Student: What is the starting design, and how does it sit on its target?

The target, a site-specific DNA-methyltransferase (adenine-specific): MAEAGKYGIVYADPPWRYDMKRGNGVAEKHYPTMSMEEICALPVADLAAKDSALFLWATFPQLNEAFRVIEAWGFKYKTLAFLWLKQNRKADSWFYGMGFWTRSNAEVCLLATRGRPKRQCAGIHQFVISHIEQHSKKPDEVRDKIVRLMGDQPRVELFARQQTPGWDVWGNEVESTITMQERNK

The starting 63-residue minibinder: MTEMEKFEKLAEEKKPRNLKEVEEILDENFAGYQHIGTEPIKNGVEVYDEREDEYVKVEYAGQ

Tutor: The binder's second helix, the following loop and the first strand lie against target M98, F100 and R103, with backbone hydrogen bonds to M98. Binder E39 meets the target loop around N88, while the turn at 50–52 reaches target H135 and Y31. Every structure and outcome here comes from computational prediction, with nothing measured by assay. Each trial is compared with the best design so far, the reference.

Student: What does E39->Y do?

Tutor: It is predicted to impair binding. This first-strand glutamate hydrogen-bonds to the backbone of target A91. Tyrosine rests against N88 and A91 without that bond, so added bulk seems a poor replacement for the carboxylate. E39 stays.

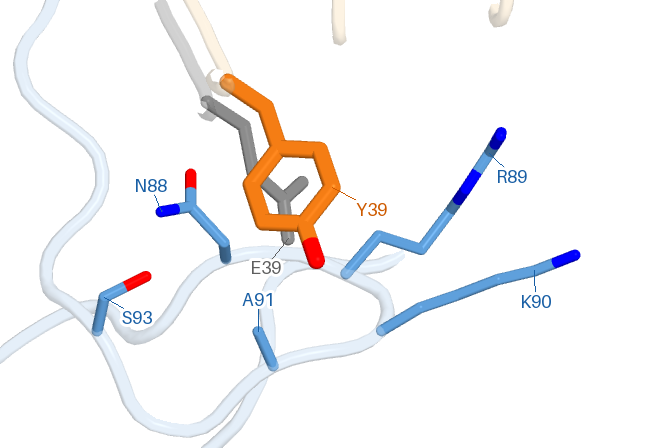
E39->Y beside target N88, K90 and A91, with the old side chain gray, the new one orange and target residues blue. Each close-up shows one of several predicted models, with close polar atoms joined by dashes; the description keeps to bonds found in a majority of the models.

Student: And Q34->E, in the loop before that strand?

Tutor: Predicted binding is improved, making this the new reference. Glutamate keeps glutamine's contact with target P61 and also reaches S104. The shapes are similar, so the charged group may simply settle better here.

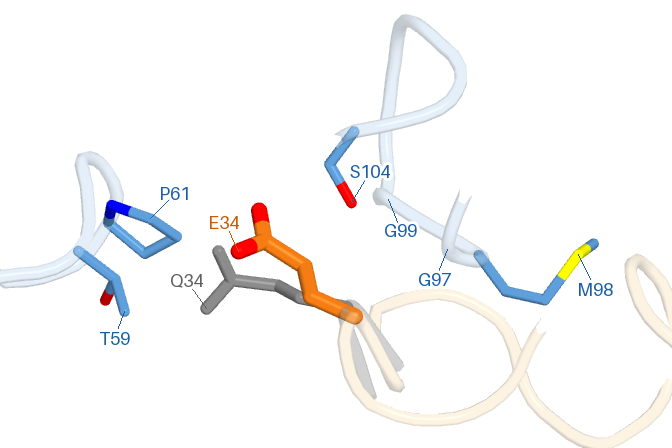
Q34->E with target P61, M98 and S104.

Student: What about G37->L?

Tutor: It ranks far worse and is dropped. The first-strand glycine only grazes target F95, Y96 and G97, and with leucine the complex has no reliable predicted arrangement. There may be no room for a side chain, though no new contacts are available to confirm that.

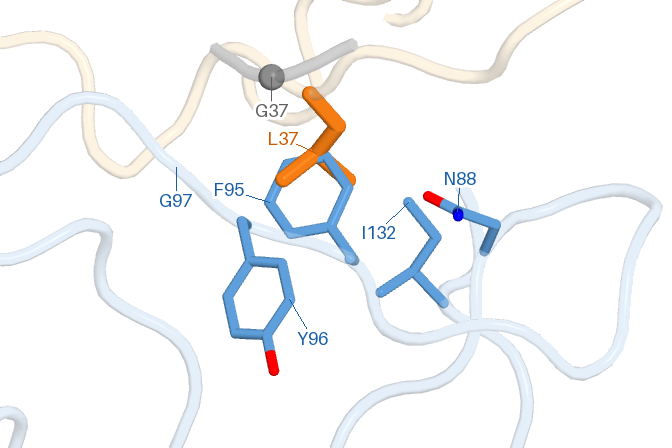
G37->L laid onto the earlier design's pose, near target F95, Y96 and G97.

Student: How does I36->L/R51->N/E52->K fare?

Tutor: The combination is predicted to diminish binding sharply, so it is discarded. L36 preserves the backbone bond to target M98. N51 gives up arginine's contacts with target Y18 and Y31 while bonding to S136, and K52 hardly engages the target. Binder E39 also loses its bond to A91. No single substitution can be blamed.

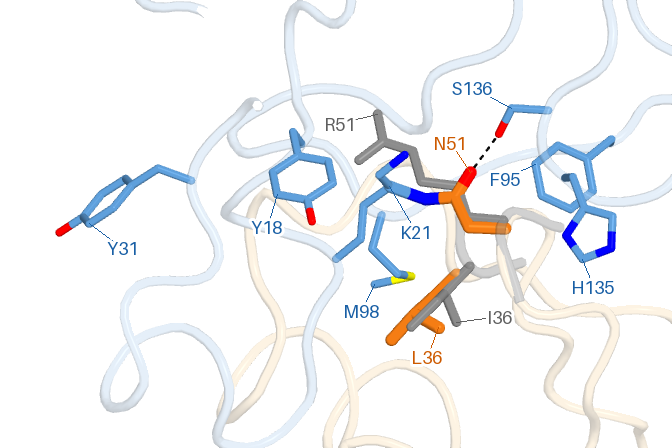
R51->N and I36->L with target Y18, Y31, M98, H135 and S136.

Student: What happens with E52->L?

Tutor: Predicted binding is essentially unchanged, and the reference stands. In the turn, glutamate only brushes target Y31 and H135, whereas leucine lies against H30 and Y31. Binder H35 and D49 also gain hydrogen bonds to Y31, yet these extra contacts bring no clear benefit.

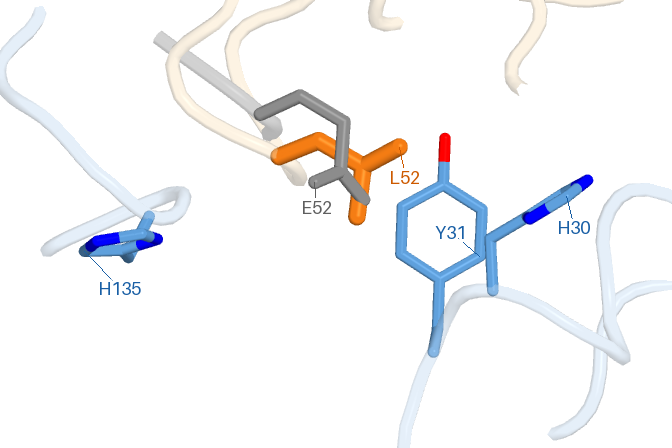
E52->L with target H30, Y31 and H135.

Student: And E50->I, in the same turn?

Tutor: It ranks about level and is not kept. Glutamate forms a salt bridge with target K86 but sits near the like-charged E107. Isoleucine exchanges both for nonpolar contact with F95 and I132, retaining the backbone bonds to H135 and S136. The gains and losses may cancel.

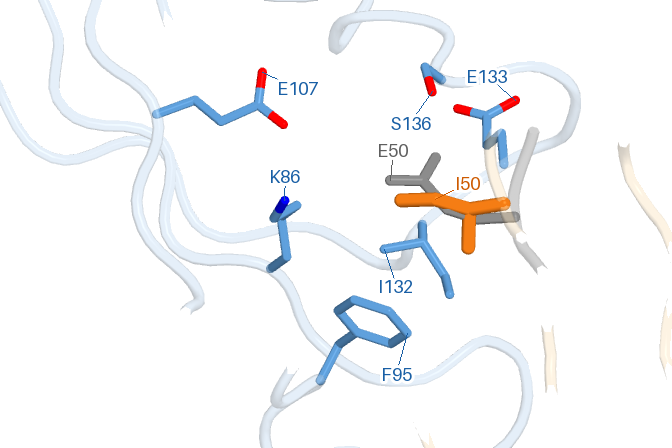
E50->I with target K86, F95, E107 and I132.

Student: What does E39->S do?

Tutor: Predicted binding is reduced, so glutamate remains. Serine still touches target N88 but loses the K90 contact and the bond to A91's backbone, probably because it is too short. Binder E46's salt bridge to K90 goes too.

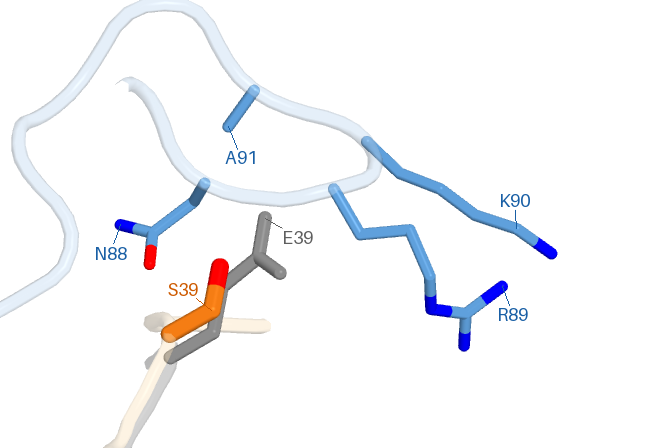
E39->S with target N88, K90 and A91.

Student: How about D27->L/A31->L/E52->L?

Tutor: This is predicted to boost binding, and all three enter the reference. On the second helix, position 27 trades a salt bridge with target R103 for leucine against M98. In the following loop, L31 offers F100 a larger nonpolar side chain, while L52 only skims H135. Since E52->L alone was neutral, better coverage of the M98/F100 patch is the likely reason, though neither of the other substitutions is isolated.

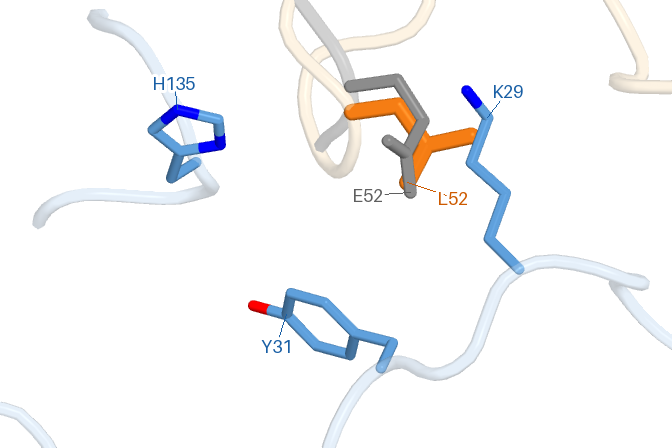
E52->L with target K29, Y31 and H135.

Student: What about Y48->W, on the second strand?

Tutor: It ranks worse, and tyrosine stays. Tyrosine touches both target R89 and I132, but tryptophan keeps only R89. That arginine also switches its salt bridge from binder E46 to D53. The larger ring appears to fit less well.

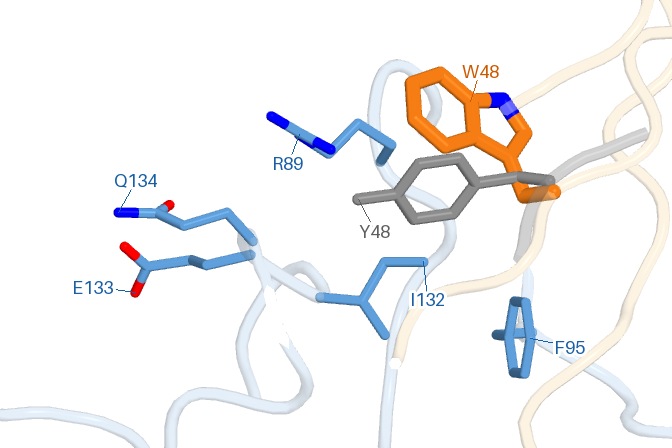
Y48->W with target R89, F95 and I132.

Student: And E46->Y/E50->S/E54->Y?

Tutor: Together they are predicted to impair binding, and none is kept. Y46 on the second strand loses the salt bridge to target R89. S50 loses K86 and F95 but touches I132, while third-strand position 54 has no stable contact either way. New hydrogen bonds elsewhere apparently fail to compensate, and binder E39 loses its bond to R89's backbone.

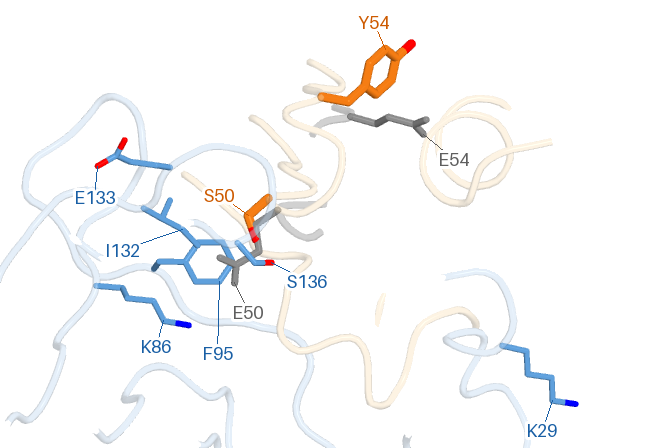
E50->S and E54->Y with target K29, K86, F95 and I132.

Student: What does E59->F do?

Tutor: Predicted binding is reduced, so the reference holds. Neither side chain at this third-strand position makes lasting contact with the target, so the contacts do not explain the result.

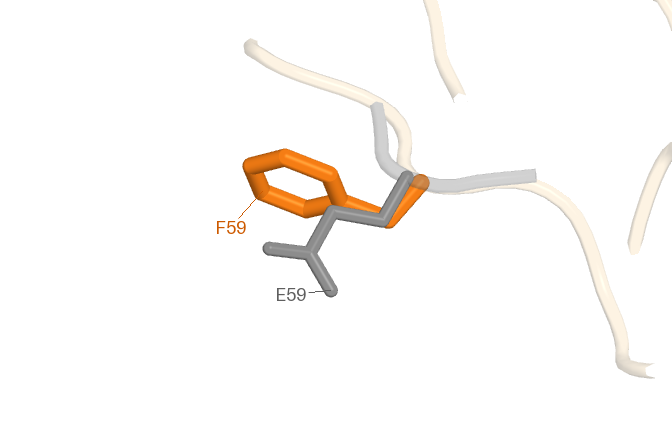
E59->F, with no target residue close enough to be drawn.

Student: How does E39->I/L52->E fare?

Tutor: It ranks much worse and is set aside. E39 in the reference bonds to the backbones of target R89, K90 and A91. Isoleucine's side chain cannot hydrogen-bond and touches only N88. The restored E52 gains a bond to target Y31. Position 39 is the likelier cause, since exchanging these residues at 52 mattered little earlier.

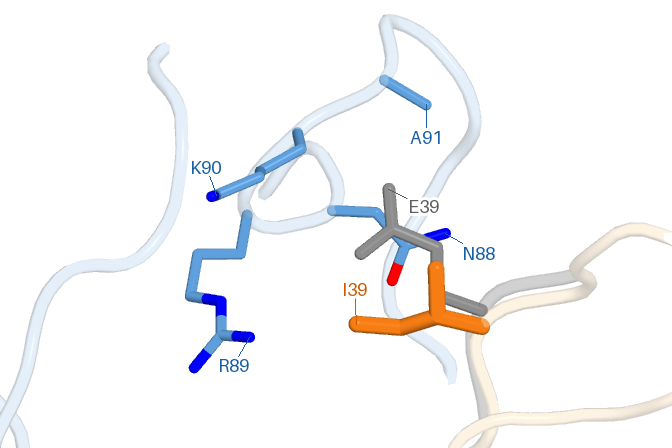
E39->I with target N88, R89, K90 and A91.

Student: What about Y33->V, in the loop after the second helix?

Tutor: It is predicted to diminish binding greatly, so tyrosine is retained. Valine keeps the backbone bond to target M98 and adds contact with M20, while binder E39 loses its bond to R89. Those changes hardly explain so large a drop. Perhaps the ring helps shape this loop.

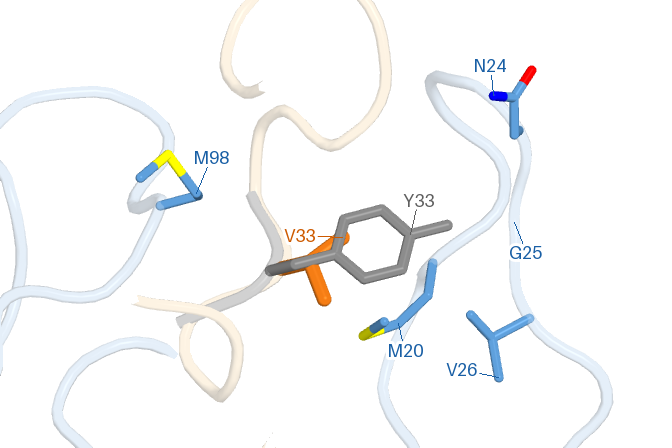
Y33->V with target M20, V26 and M98.

Student: And M1->H/E39->R/E50->N?

Tutor: That set ranks worse and is not carried forward. H1, at the binder's tip, just grazes target N24 and V26. R39 loses the backbone bonds and puts a positive charge beside target K90, a plausible penalty. N50 exchanges K86 and F95 for I132. Their separate effects are unknown.

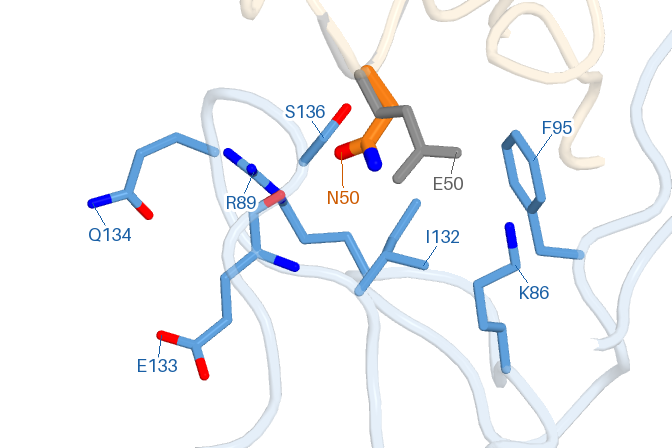
E50->N with target K86, F95 and I132.

Student: What happens with E50->A/R51->A?

Tutor: The pair is predicted to improve binding and becomes the reference. A50 gives up target K86 and F95, escapes the repulsion from E107 and touches I132. A51 leaves target Y18 and rests on Y31. The turn's backbone bonds to H135 and S136 survive, and binder E34 gains a hydrogen bond to S104. Small side chains may let the turn seat more comfortably, though the credit belongs to the pair.

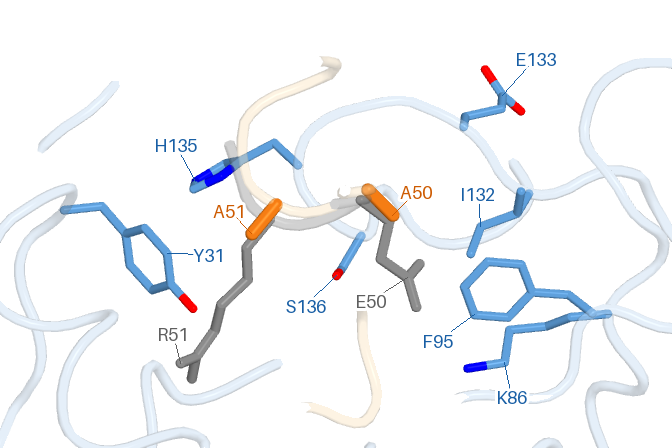
E50->A and R51->A with target Y31, K86, I132, H135 and S136.

Student: How about Y33->F/A51->I/D53->N?

Tutor: Predicted binding is reduced, and the reference is kept. Y33 now lies against target G23 and V26 and hydrogen-bonds to G23's backbone. Phenylalanine, lacking the hydroxyl, loses these contacts. I51 still touches target Y31 and N53 still touches Q134, but the binder's E34–S104 and A50–I132 contacts with the target vanish. The missing hydroxyl and a bulkier turn could both contribute.

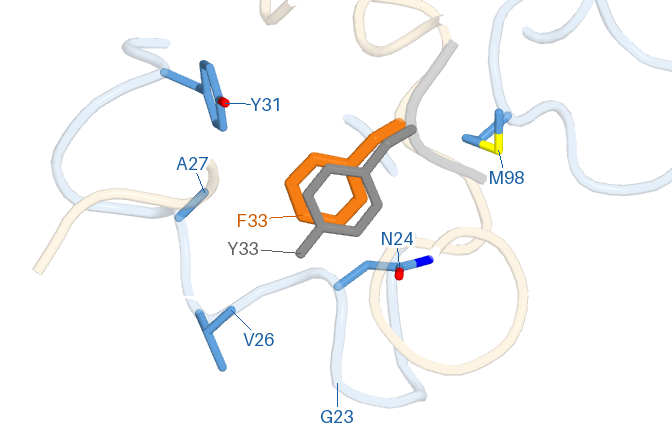
Y33->F with target G23, V26 and M98.

Student: What does E23->Q/E39->N/Y55->Q do?

Tutor: It ranks far worse, so all three are dropped. Q23 on the second helix loses the salt bridge to target R103, and N39 keeps only N88, without the backbone bonds. Q55 on the third strand gains a hydrogen bond to target R89, while binder I36 loses its packing against M98. Removing two anchoring carboxylates probably outweighs the gain.

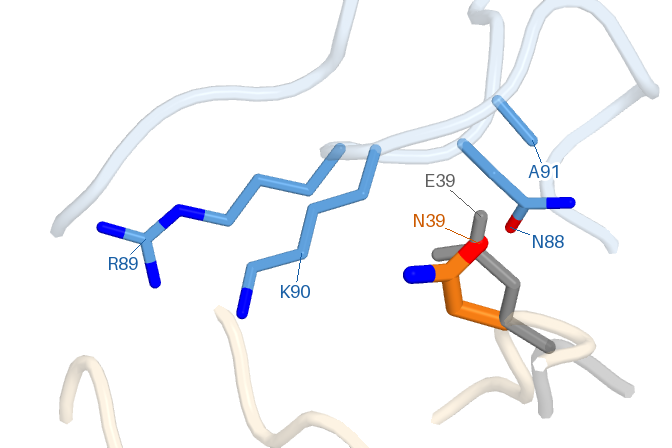
E39->N with target N88, R89, K90 and A91.

Student: And E3->W/A51->R?

Tutor: This is predicted to impair binding and is not adopted. Position 3 on the first helix stays marginal, near target V26. Arginine regains target Y18, and new backbone bonds form to target K21 and A27. However, binder E34 loses its bond to S104, I36 its packing on M98, and A50 its contact with I132. The binder may shift slightly, though either substitution could be responsible.

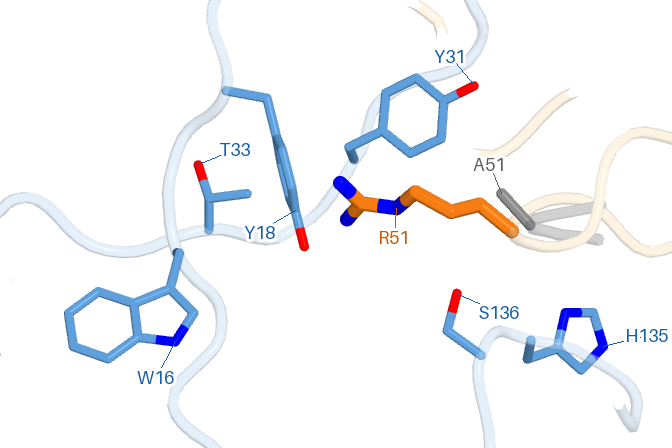
A51->R with target Y18, Y31 and H135.

Student: Which design comes out best overall?

Tutor: The one carrying D27->L/A31->L/Q34->E/E50->A/R51->A/E52->L. It ranks far better than the start, and its interface is predicted with confidence.

Its sequence: MTEMEKFEKLAEEKKPRNLKEVEEILLENFLGYEHIGTEPIKNGVEVYDAALDEYVKVEYAGQ

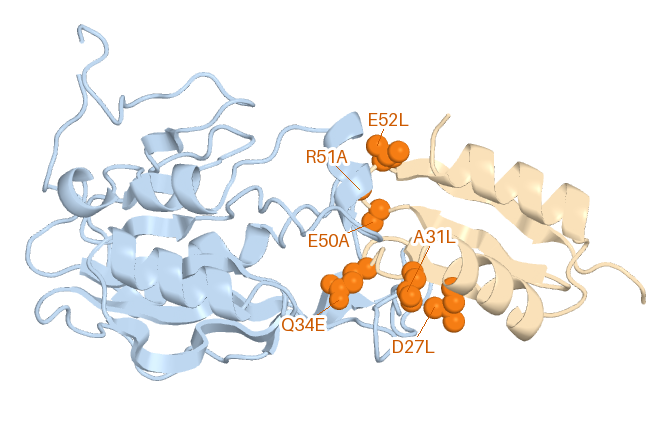
The whole final complex, with the target pale blue, the binder pale orange and side chains that differ from the start as orange spheres.

Student: So what does this target want from a binder?

Tutor: The predictions favor nonpolar cover for target M98 and F100, supplied by binder L26, L27, L31 and I36, alongside backbone bonds from positions 32, 33 and 36 to M98.

They also favor well-placed glutamates. Binder E39 has the strongest support: its carboxylate bonds to the backbone of target residues 89–91, and every design replacing it ranks worse. E34 suits target P61 and S104. E23 pairs with target R103, although its value is never isolated.

Tyrosine is preferred at binder 33, near target G23 and V26, and at 48, against R89 and I132. The turn at 50–51 holds target H135 and S136 through its backbone and does best with paired alanines, while 52 accepts leucine or glutamate.

The changes to avoid are bulk at G37, a small branched residue at 33, a larger ring at 48 and loss of the carboxylate at 39. Adding aromatic side chains where the binder scarcely meets the target shows no predicted benefit.